The target is single-stranded DNA-binding protein from Providencia.

Target sequence: MAINLFIVTAHLGKDCEQRWTQNGKAVASFSLPVKQGYGEHEKVSWVICKMFGTKAEKLPEYLTKGTKVTVTGEFIMEEWTTQNGERKSAPVIIVDKIEFGNNQAGSQQPARQPQRSQQQAPLNEPPMDWDDDMIPF

Starting minibinder: SEEEEFRRMLEEFMAEYAEEIEAAMKFLSASDQAAFRAALRNPKNAEEFLAAFRRLISRVARNITTETQREAYYNLQIIRYDFMDYYEEYEAQ

Co-folded model of the target and the binder:
């Protein structure tokens, strides 16, 4: 049996989304930027994290844009065909464990600075609106 | 034996999910269905079961074309999550 383990620490690019299956089980999805390389050759690849069951039921309200998390899980390429017949794929991490990296992400004391509390998004990370034809959910 | 105890535990677990697993298998070819039924029937241990079950998940997810198929894929992932919890409690006894 081969090893399949993916671990990343990153900030959410947008709020986690939650849905419920017909059997009443929760599924949750959020995207994370994975940084690769150094210096001038640094690049970012996006992966989709999916949670199921109790984690998908209870955690999404804490998984907002800019929240720092560390996830572990299994990598899979999800593949699908759109209604127009186009084949698409996306890198997906099926989450096993998730830890929040900053205890202040969900609670914030008043500050004298005029900054908004949501300035934790990574630099050079594009805000991406994933649609149904690009990312299955 | 340990193998016989594992298979008894697995039979109890699978009885709850047999219909969902069969529904997901309907998205596969007849030959794939037969192969996965055989692989899931008599695994020797949790490692063999999970390896076979992960292959089933991957095959159902290989080319999702309908929302019903996506639901079936999600149901298989949920079953895998539930098995991990169930097996962990089984070993703790």
């Amino acid at each position: 049996m081969a090893i399949n383990l993916f671990i990343v620490t990153a900030h959410l690019g947008k709020d986690c989304e939650q849905r419920w299956t017909q059997n009443g089980k929760a599924v949750a999805s959020f995207s994370l930027p994975v940084k690769q390389g150094y210096g001038e050759h640094e690049k970012v690849s996006w992966v989709i994290c999916k949670m199921f069951g109790t984690k998908a039921e209870k955690l999404p309200e804490y998984l907002t844009k800019g929240t720092k998390v560390t996830v572990t899980g299994e990598f899979i390429m999800e593949e699908w065909t759109t209604q127009n017949g186009e084949r698409k794929s996306a890198p997906v991490i099926i989450v096993d464990k998730i830890e929040f990296g900053n205890n202040q992400a969900g609670s914030q004391q008043p500050a004298r600075q005029p900054q908004r509390s949501q300035q934790q998004a990574p630099l050079n990370e594009p805000p991406m609106d994933w649609d149904d034809d690009m990312i299955p959910f | 034996s340990e193998e016989e105890e594992f298979r008894r535990m697995l039979e109890e677990f699978m009885a709850e999910y047999a219909e969902e697993i069969e529904a997901a298998m309907k998205f596969l070819s007849a030959s794939d269905q037969a192969a996965f039924r055989a692989a899931l029937r008599n695994p020797k241990n949790a490692e063999e079961f999970l390896a076979a079950f992960r292959r089933l998940i991957s095959r159902v997810a290989r080319n999702i074309t309908t929302e019903t198929q996506r639901e079936a894929y999600y149901n298989l992932q949920i079953i895998r999550y539930d098995f991990m919890d169930y097996y962990e409690e089984y070993e703790a006894q």

Every structure and binding outcome here is a computed prediction, and nothing has been measured.

Q: Binder Arg70, in helix 4, only grazes target Trp80. What does Arg70Phe do?

A: Predicted affinity is about unchanged. The ring lies against target Glu78, Ile135 and Pro136, but contacts lost elsewhere may offset this. The starting design remains the parent, the best design so far, on which each round builds.

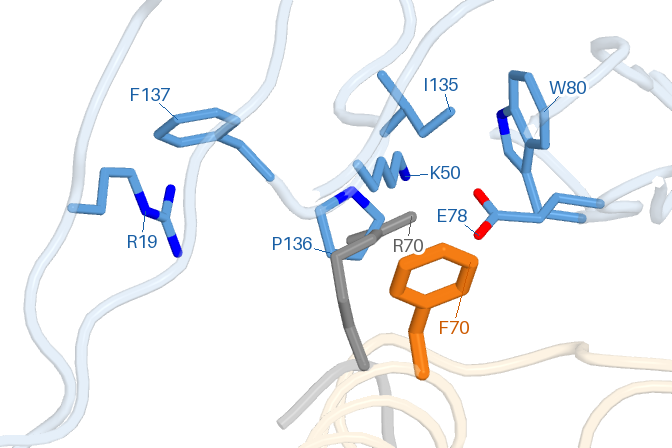
Arg70Phe near target Glu78, Trp80, Ile135 and Pro136, with the old side chain gray, the new one orange and target residues blue. In every panel, a dashed line is a polar contact in that particular model; a bond that most other predictions lack is treated as absent in the text.

Q: Binder Ile78, in helix 4, rests against target Lys25 and Phe52. How does Ile78Met fare?

A: Predicted binding is weaker. Methionine keeps the same partners, though hydrogen bonds to target Asn23 and Thr81 disappear elsewhere. The stiffer, branched isoleucine may fit better.

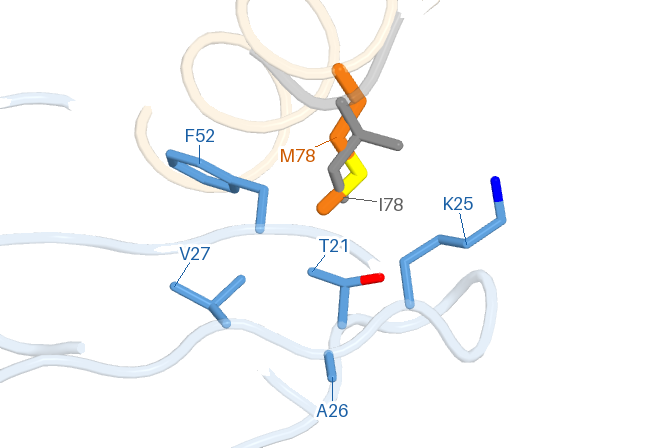
Ile78Met beside target Lys25, Val27 and Phe52.

Q: Binder Arg80, in helix 4, forms a salt bridge with target Glu74. What follows from Arg80Phe?

A: Predicted affinity falls sharply. The variant cannot be placed reliably on the target, so its contacts are unknown. Leaving the target's carboxylate without this positive partner is a likely cause.

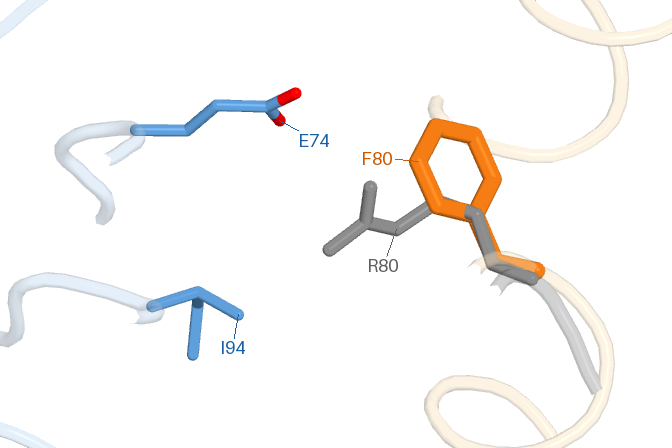
Arg80Phe, laid onto the parent's pose, near target Glu74 and Ile94.

Q: In binder helix 3, Glu47 touches target Met1, and Arg62 brushes target Glu79 and Arg87. Glu67, in helix 4, has no stable partner. What does Glu47Ala + Arg62Trp + Glu67Ile do?

A: The combination is predicted to impair binding. Ile67 reaches target Asp133, but Ala47 holds nothing, Trp62 only skims target Glu79, and binder Glu71 loses contacts with target Thr21 and Gln22. No single substitution can be blamed.

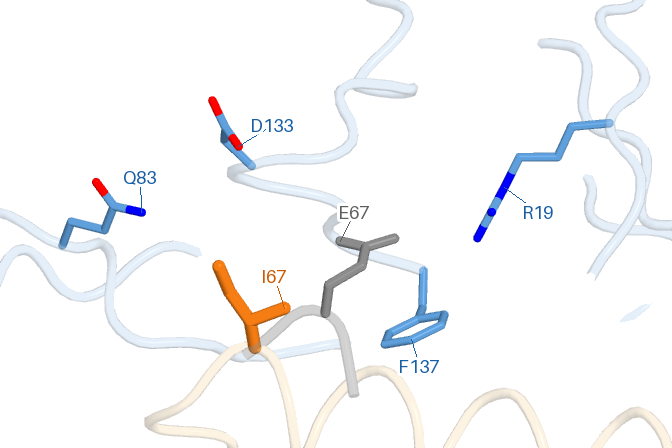
Glu67Ile near target Arg19, Gln83, Asp133 and Phe137.

Q: Binder Ala61, in helix 3, scarcely reaches target Glu79. What happens with Ala61Met?

A: Predicted affinity rises, and this becomes the parent. Methionine lies along target Glu78 and Glu79, while binder Arg62 gains a salt bridge to the latter. Although binder Asn63 loses hydrogen bonds, the longer side chain probably helps by covering the glutamates' nonpolar stems.

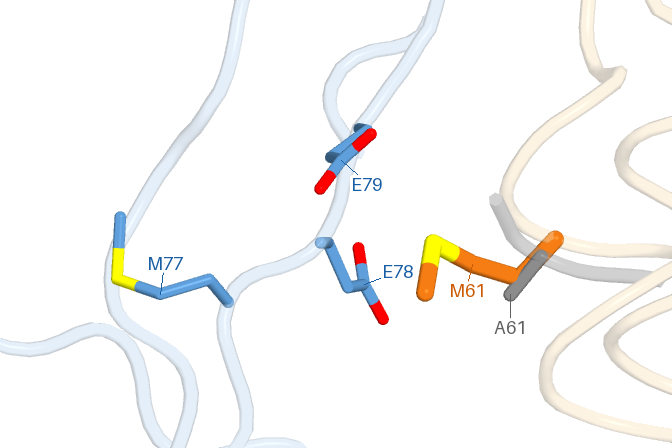
Ala61Met beside target Met77, Glu78 and Glu79.

Q: Binder loop residue Thr65 now touches target Thr81, and binder Glu67 pairs with target Arg19. How does Thr65Arg + Glu67Asp fare?

A: Predicted binding is stronger, and both substitutions carry forward. Arg65 still touches target Thr81, while the shorter Asp67 has no lasting contact. These contacts do not explain the gain.

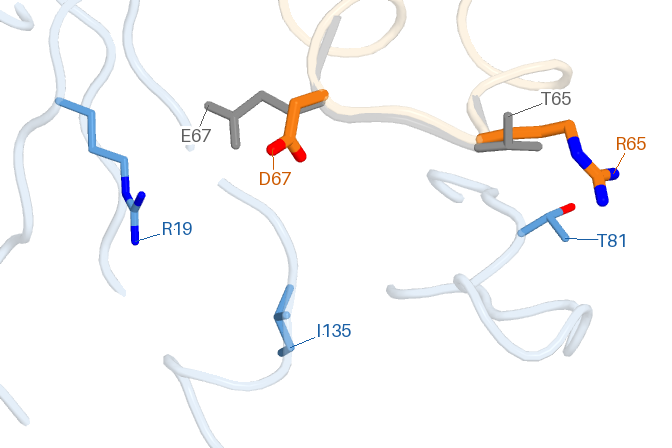
Thr65Arg + Glu67Asp near target Arg19, Thr81 and Ile135.

Q: In binder helix 4, Glu71 contacts target Thr21 and Gln22, and Asn75 grazes target Thr21 and Asn23. Binder Tyr81 covers target Phe52 and Ile94 and hydrogen-bonds to the target's Val95 backbone. What does Glu71Asp + Asn75Asp + Tyr81Phe do?

A: Predicted affinity is higher, making this the parent. Asp71 adds a salt bridge to target Arg19, Asp75 hydrogen-bonds to target Asn23, and Phe81 keeps the ring's packing without the hydrogen bond. The new polar pairings may help, but the round isolates none of them.

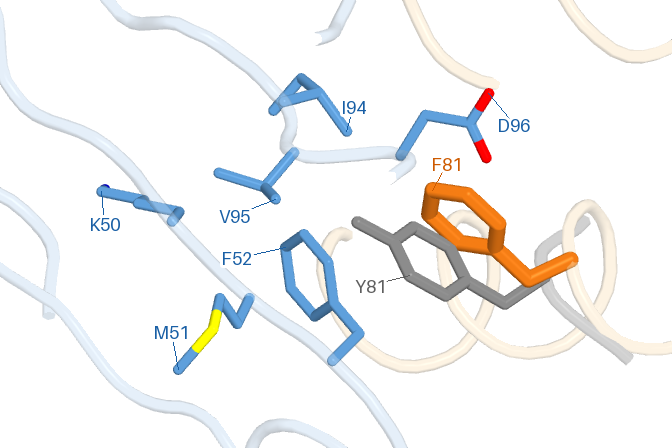
Tyr81Phe beside target Phe52, Ile94 and Val95.

Q: Binder Met61 lies along target Glu78 and Glu79, and binder Phe81 against target Phe52 and Ile94. What comes of Met61Phe + Phe81Glu?

A: Predicted binding is much weaker. Phe61 meets target Ile76 and Glu78, and Glu81 trades its packing for a salt bridge to target Lys55. Binder Arg62 and Ile64 also lose contacts. Both bulk at 61 and charge beside a hydrophobic patch could contribute.

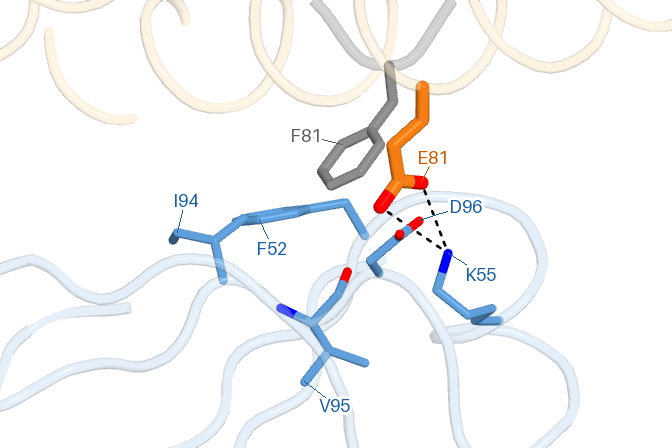
Phe81Glu near target Phe52, Lys55 and Ile94.

Q: Binder Arg65 touches target Thr81. Tyr74, in helix 4, contacts target Thr21, Val27, Phe52 and Phe137 and hydrogen-bonds to target Lys50. How does Arg65Lys + Tyr74Ser compare?

A: Predicted affinity holds roughly level, and the parent stays. Lys65 preserves the charge and the contact, while Ser74 retains only target Phe52. A salt bridge from binder Arg70 to target Glu78 appears, but the contacts do not clearly explain why losing the ring is tolerated.

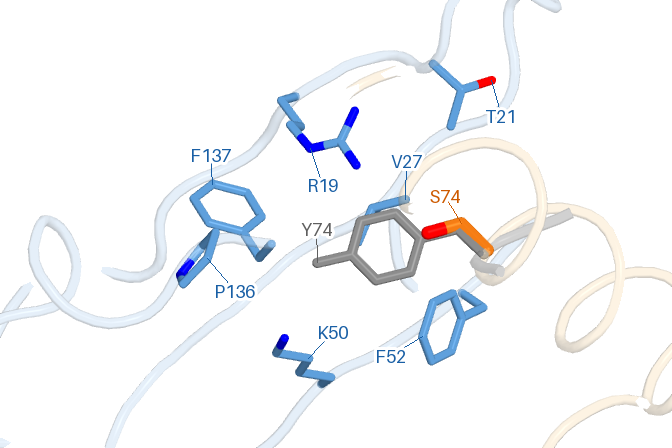
Tyr74Ser among target Thr21, Val27, Lys50, Phe52 and Phe137.

Q: Binder Arg62 pairs with target Glu79 and makes a backbone hydrogen bond to target Arg87. Binder Ile78 meets target Lys25 and Phe52. What does Arg62Asp + Ile78Met do?

A: Predicted affinity falls. Asp62 keeps the backbone bond but puts negative charge near target Glu79, and Met78 adds target Gly53. Repulsion is plausible, although Ile78Met is already unfavorable alone.

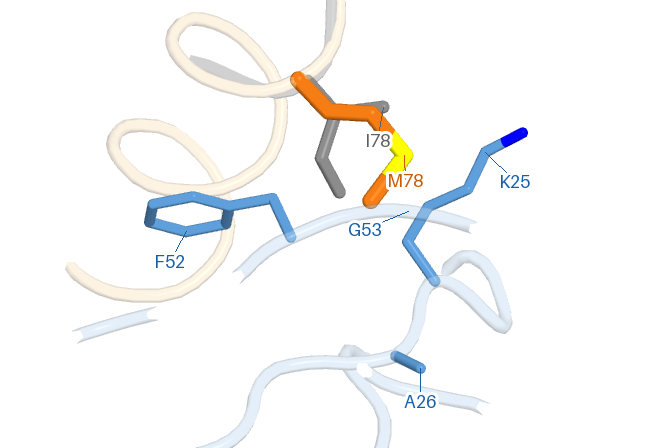
Ile78Met beside target Lys25, Phe52 and Gly53.

Q: Binder Met61 covers target Glu78 and Glu79, and binder Arg65 leans on target Thr81. What happens with Met61Tyr + Arg65Thr?

A: The pair is predicted to impair binding severely. Tyr61 contacts target Ile76, Glu78 and the Glu79 backbone, while Thr65 loses its hold. Binder Arg62 and Ile64 shed contacts as they do with Phe61, suggesting that a ring here disturbs its neighbors.

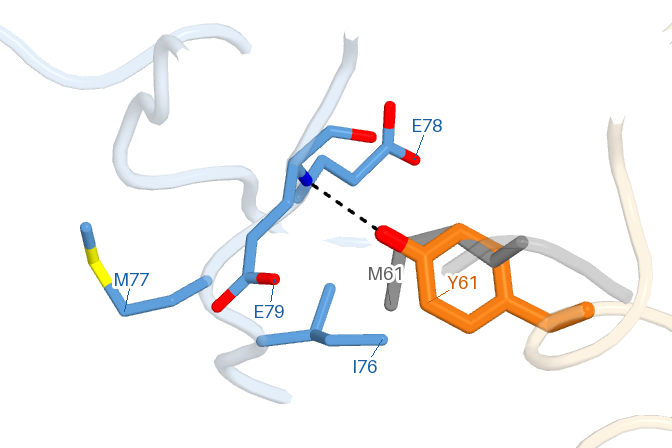
Met61Tyr beside target Ile76, Glu78 and Glu79.

Q: Binder Tyr74 and Ile78 both touch target Phe52, and the tyrosine hydrogen-bonds to target Lys50. How does Tyr74Leu + Ile78Met fare?

A: Predicted affinity is lower. Leu74 keeps the packing partners but lacks the hydrogen bond, and Met78 again reaches target Gly53. Ile78Met could account for the decline, so leucine's own effect is uncertain.

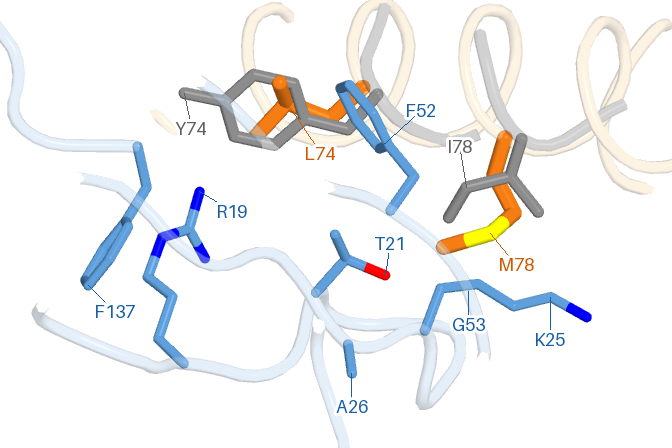
Tyr74Leu + Ile78Met near target Thr21, Lys25, Phe52, Gly53 and Phe137.

Q: Binder Arg62 both packs against target Glu79 and pairs with its charge. What does Arg62Ile do alone?

A: Predicted binding is much the same, so the parent is kept. Isoleucine retains the packing and the backbone hydrogen bond to target Arg87, which suggests that the salt bridge is dispensable.

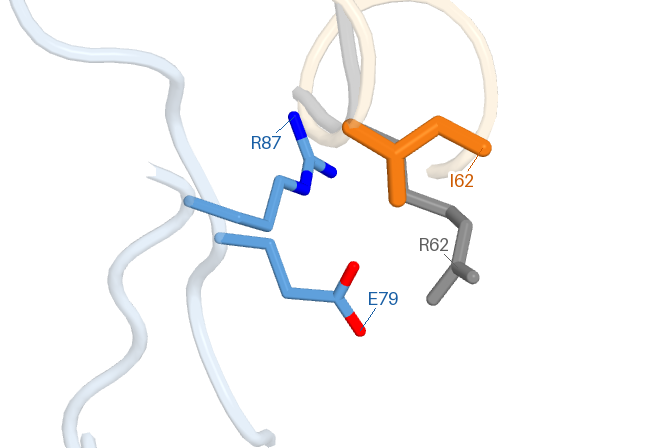
Arg62Ile beside target Glu79 and Arg87.

Q: Binder Glu47 now only brushes target Met1, while binder Met61 and Arg62 together engage target Glu78, Glu79 and Arg87. What follows from Glu47Val + Met61Tyr + Arg62Tyr?

A: Predicted affinity falls steeply. The binder shifts, with Tyr61 contacting target Ile76, Glu78 and the Met77 backbone, and neither Val47 nor Tyr62 finding a stable partner. New hydrogen bonds form elsewhere, but the binder loop loses contacts with target Trp80 and Thr81. A ring at 61 is again a suspect, though never tested alone.

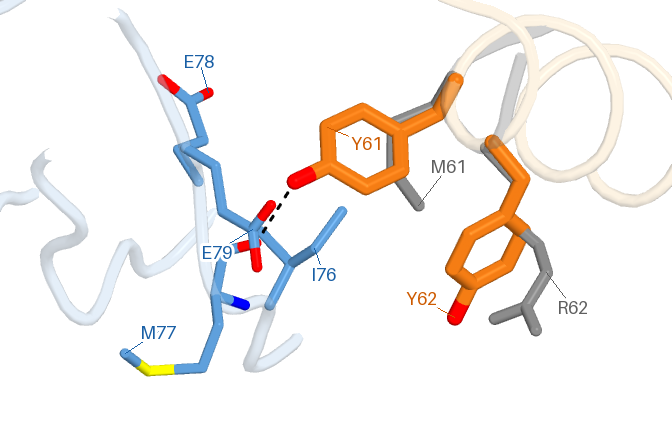
Met61Tyr + Arg62Tyr near target Ile76, Met77, Glu78 and Glu79, with the parent laid onto the new pose.

Q: Binder Tyr74 hydrogen-bonds to target Lys50, and binder Phe81 sits on target Phe52 and Ile94. How does Tyr74Phe + Phe81Leu compare?

A: Predicted binding is weaker. Both new residues keep their packing partners, but Phe74 cannot make the hydrogen bond. The missing hydroxyl, the smaller side chain at 81, or both may be responsible.

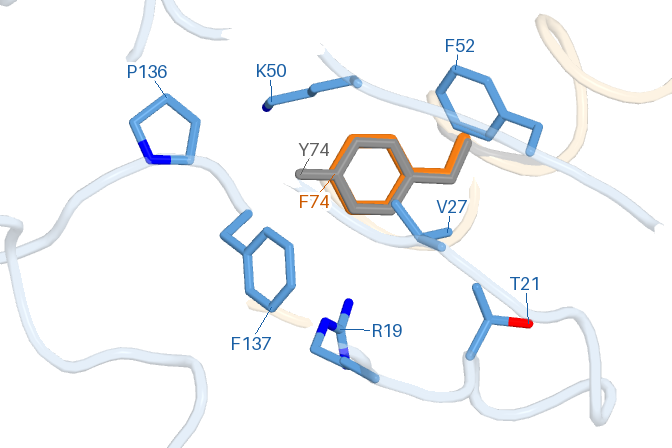
Tyr74Phe among target Val27, Lys50, Phe52 and Phe137.

Q: Binder Tyr74 spans target Thr21, Val27, Lys50, Phe52 and Phe137. What does Tyr74Val do?

A: It is predicted to impair binding. Valine loses target Lys50 and Phe137, and binder Gln77 leaves target Ile94. Serine is tolerated alongside Arg65Lys despite touching less, so lost packing is an incomplete explanation. This site may prefer a hydroxyl-bearing residue.

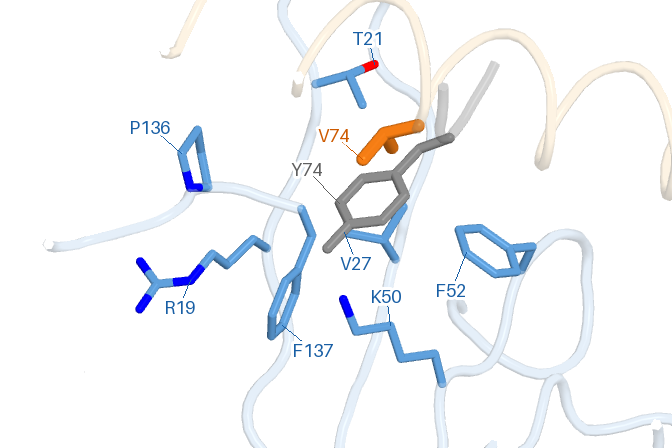
Tyr74Val among target Thr21, Val27, Lys50 and Phe52.

Q: In binder helix 4, Tyr73 hydrogen-bonds to target Glu78, Tyr74 does so to target Lys50, and Gln77 touches target Phe52 and Ile94. What comes of Tyr73Lys + Tyr74His + Gln77Glu?

A: Predicted affinity is far lower. His74 hydrogen-bonds to target Arg19 and Lys50, but Lys73 makes only glancing contact and Glu77 keeps only target Phe52. Binder Met61, Arg62 and Arg65 also lose contacts. New charges may suit this partly hydrophobic surface poorly, though the effects cannot be separated.

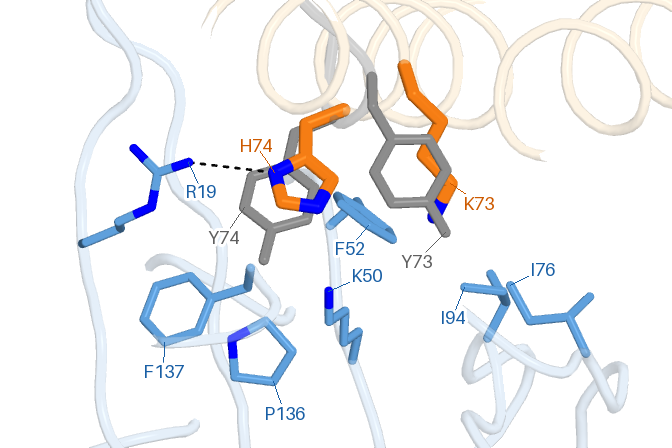
Tyr73Lys + Tyr74His near target Arg19, Lys50, Phe52, Ile76 and Ile94.

Q: Binder Glu20, in helix 1, grazes target Asn23. Binder loop residue Ile64 touches target Trp80 and bonds backbone to backbone with target Thr81, while binder Phe81 covers target Phe52 and Ile94. What does Glu20Gln + Ile64Val + Phe81Asn do?

A: Predicted affinity falls. Gln20 has no stable partner, Val64 keeps the backbone bond but loses target Trp80, and Asn81 exchanges target Ile94 for a hydrogen bond to target Lys55. Binder Arg80 also loses its salt bridge, which may add to the cost of reduced hydrophobic packing.

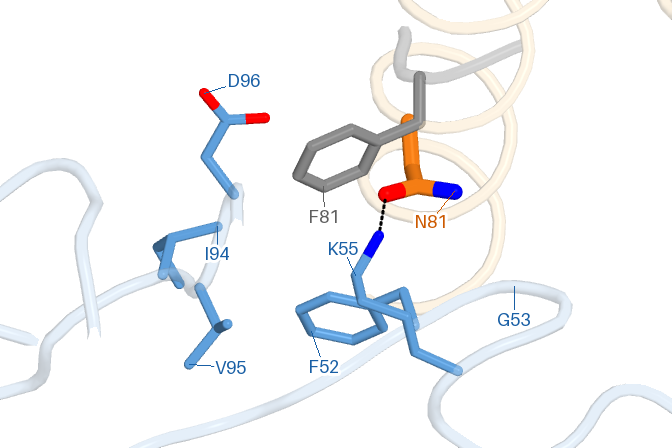
Phe81Asn near target Phe52, Lys55 and Ile94.

The best design carries Ala61Met + Thr65Arg + Glu67Asp + Glu71Asp + Asn75Asp + Tyr81Phe. Its interface is modelled with confidence, and its predicted affinity is far higher than the starting design's.

Final sequence: SEEEEFRRMLEEFMAEYAEEIEAAMKFLSASDQAAFRAALRNPKNAEEFLAAFRRLISRVMRNIRTDTQRDAYYDLQIIRFDFMDYYEEYEAQ

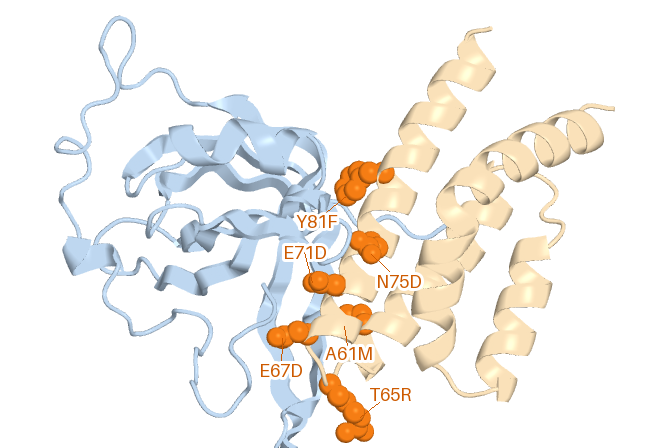
The whole final complex, with the target pale blue, the binder pale orange and side chains that differ from the start as orange spheres.

The predictions favor a binder whose helix 4 covers the target's hydrophobic patch at Val27, Phe52 and Ile94, using Tyr74, Gln77, a branched Ile78 and an aromatic ring at 81. Polar partners surround this patch: binder Arg54 and Arg80 pair with target Glu74, while binder Asp71, Tyr73 and Asp75 meet target Arg19, Glu78 and Asn23, respectively. Along the target strand from Glu78 to Thr81, the predictions favor a flexible methionine at binder position 61, the only gain traced to a single substitution, with Ile64 supplying packing and a backbone bond. Binder position 62 accepts arginine or isoleucine.

The clearest things to avoid are Arg80Phe, Ile78Met and Tyr74Val, each of which lowers predicted affinity alone. Combined substitutions also argue, less directly, against aromatic rings at binder position 61, smaller or charged residues at 81, and new charges at 73 and 77.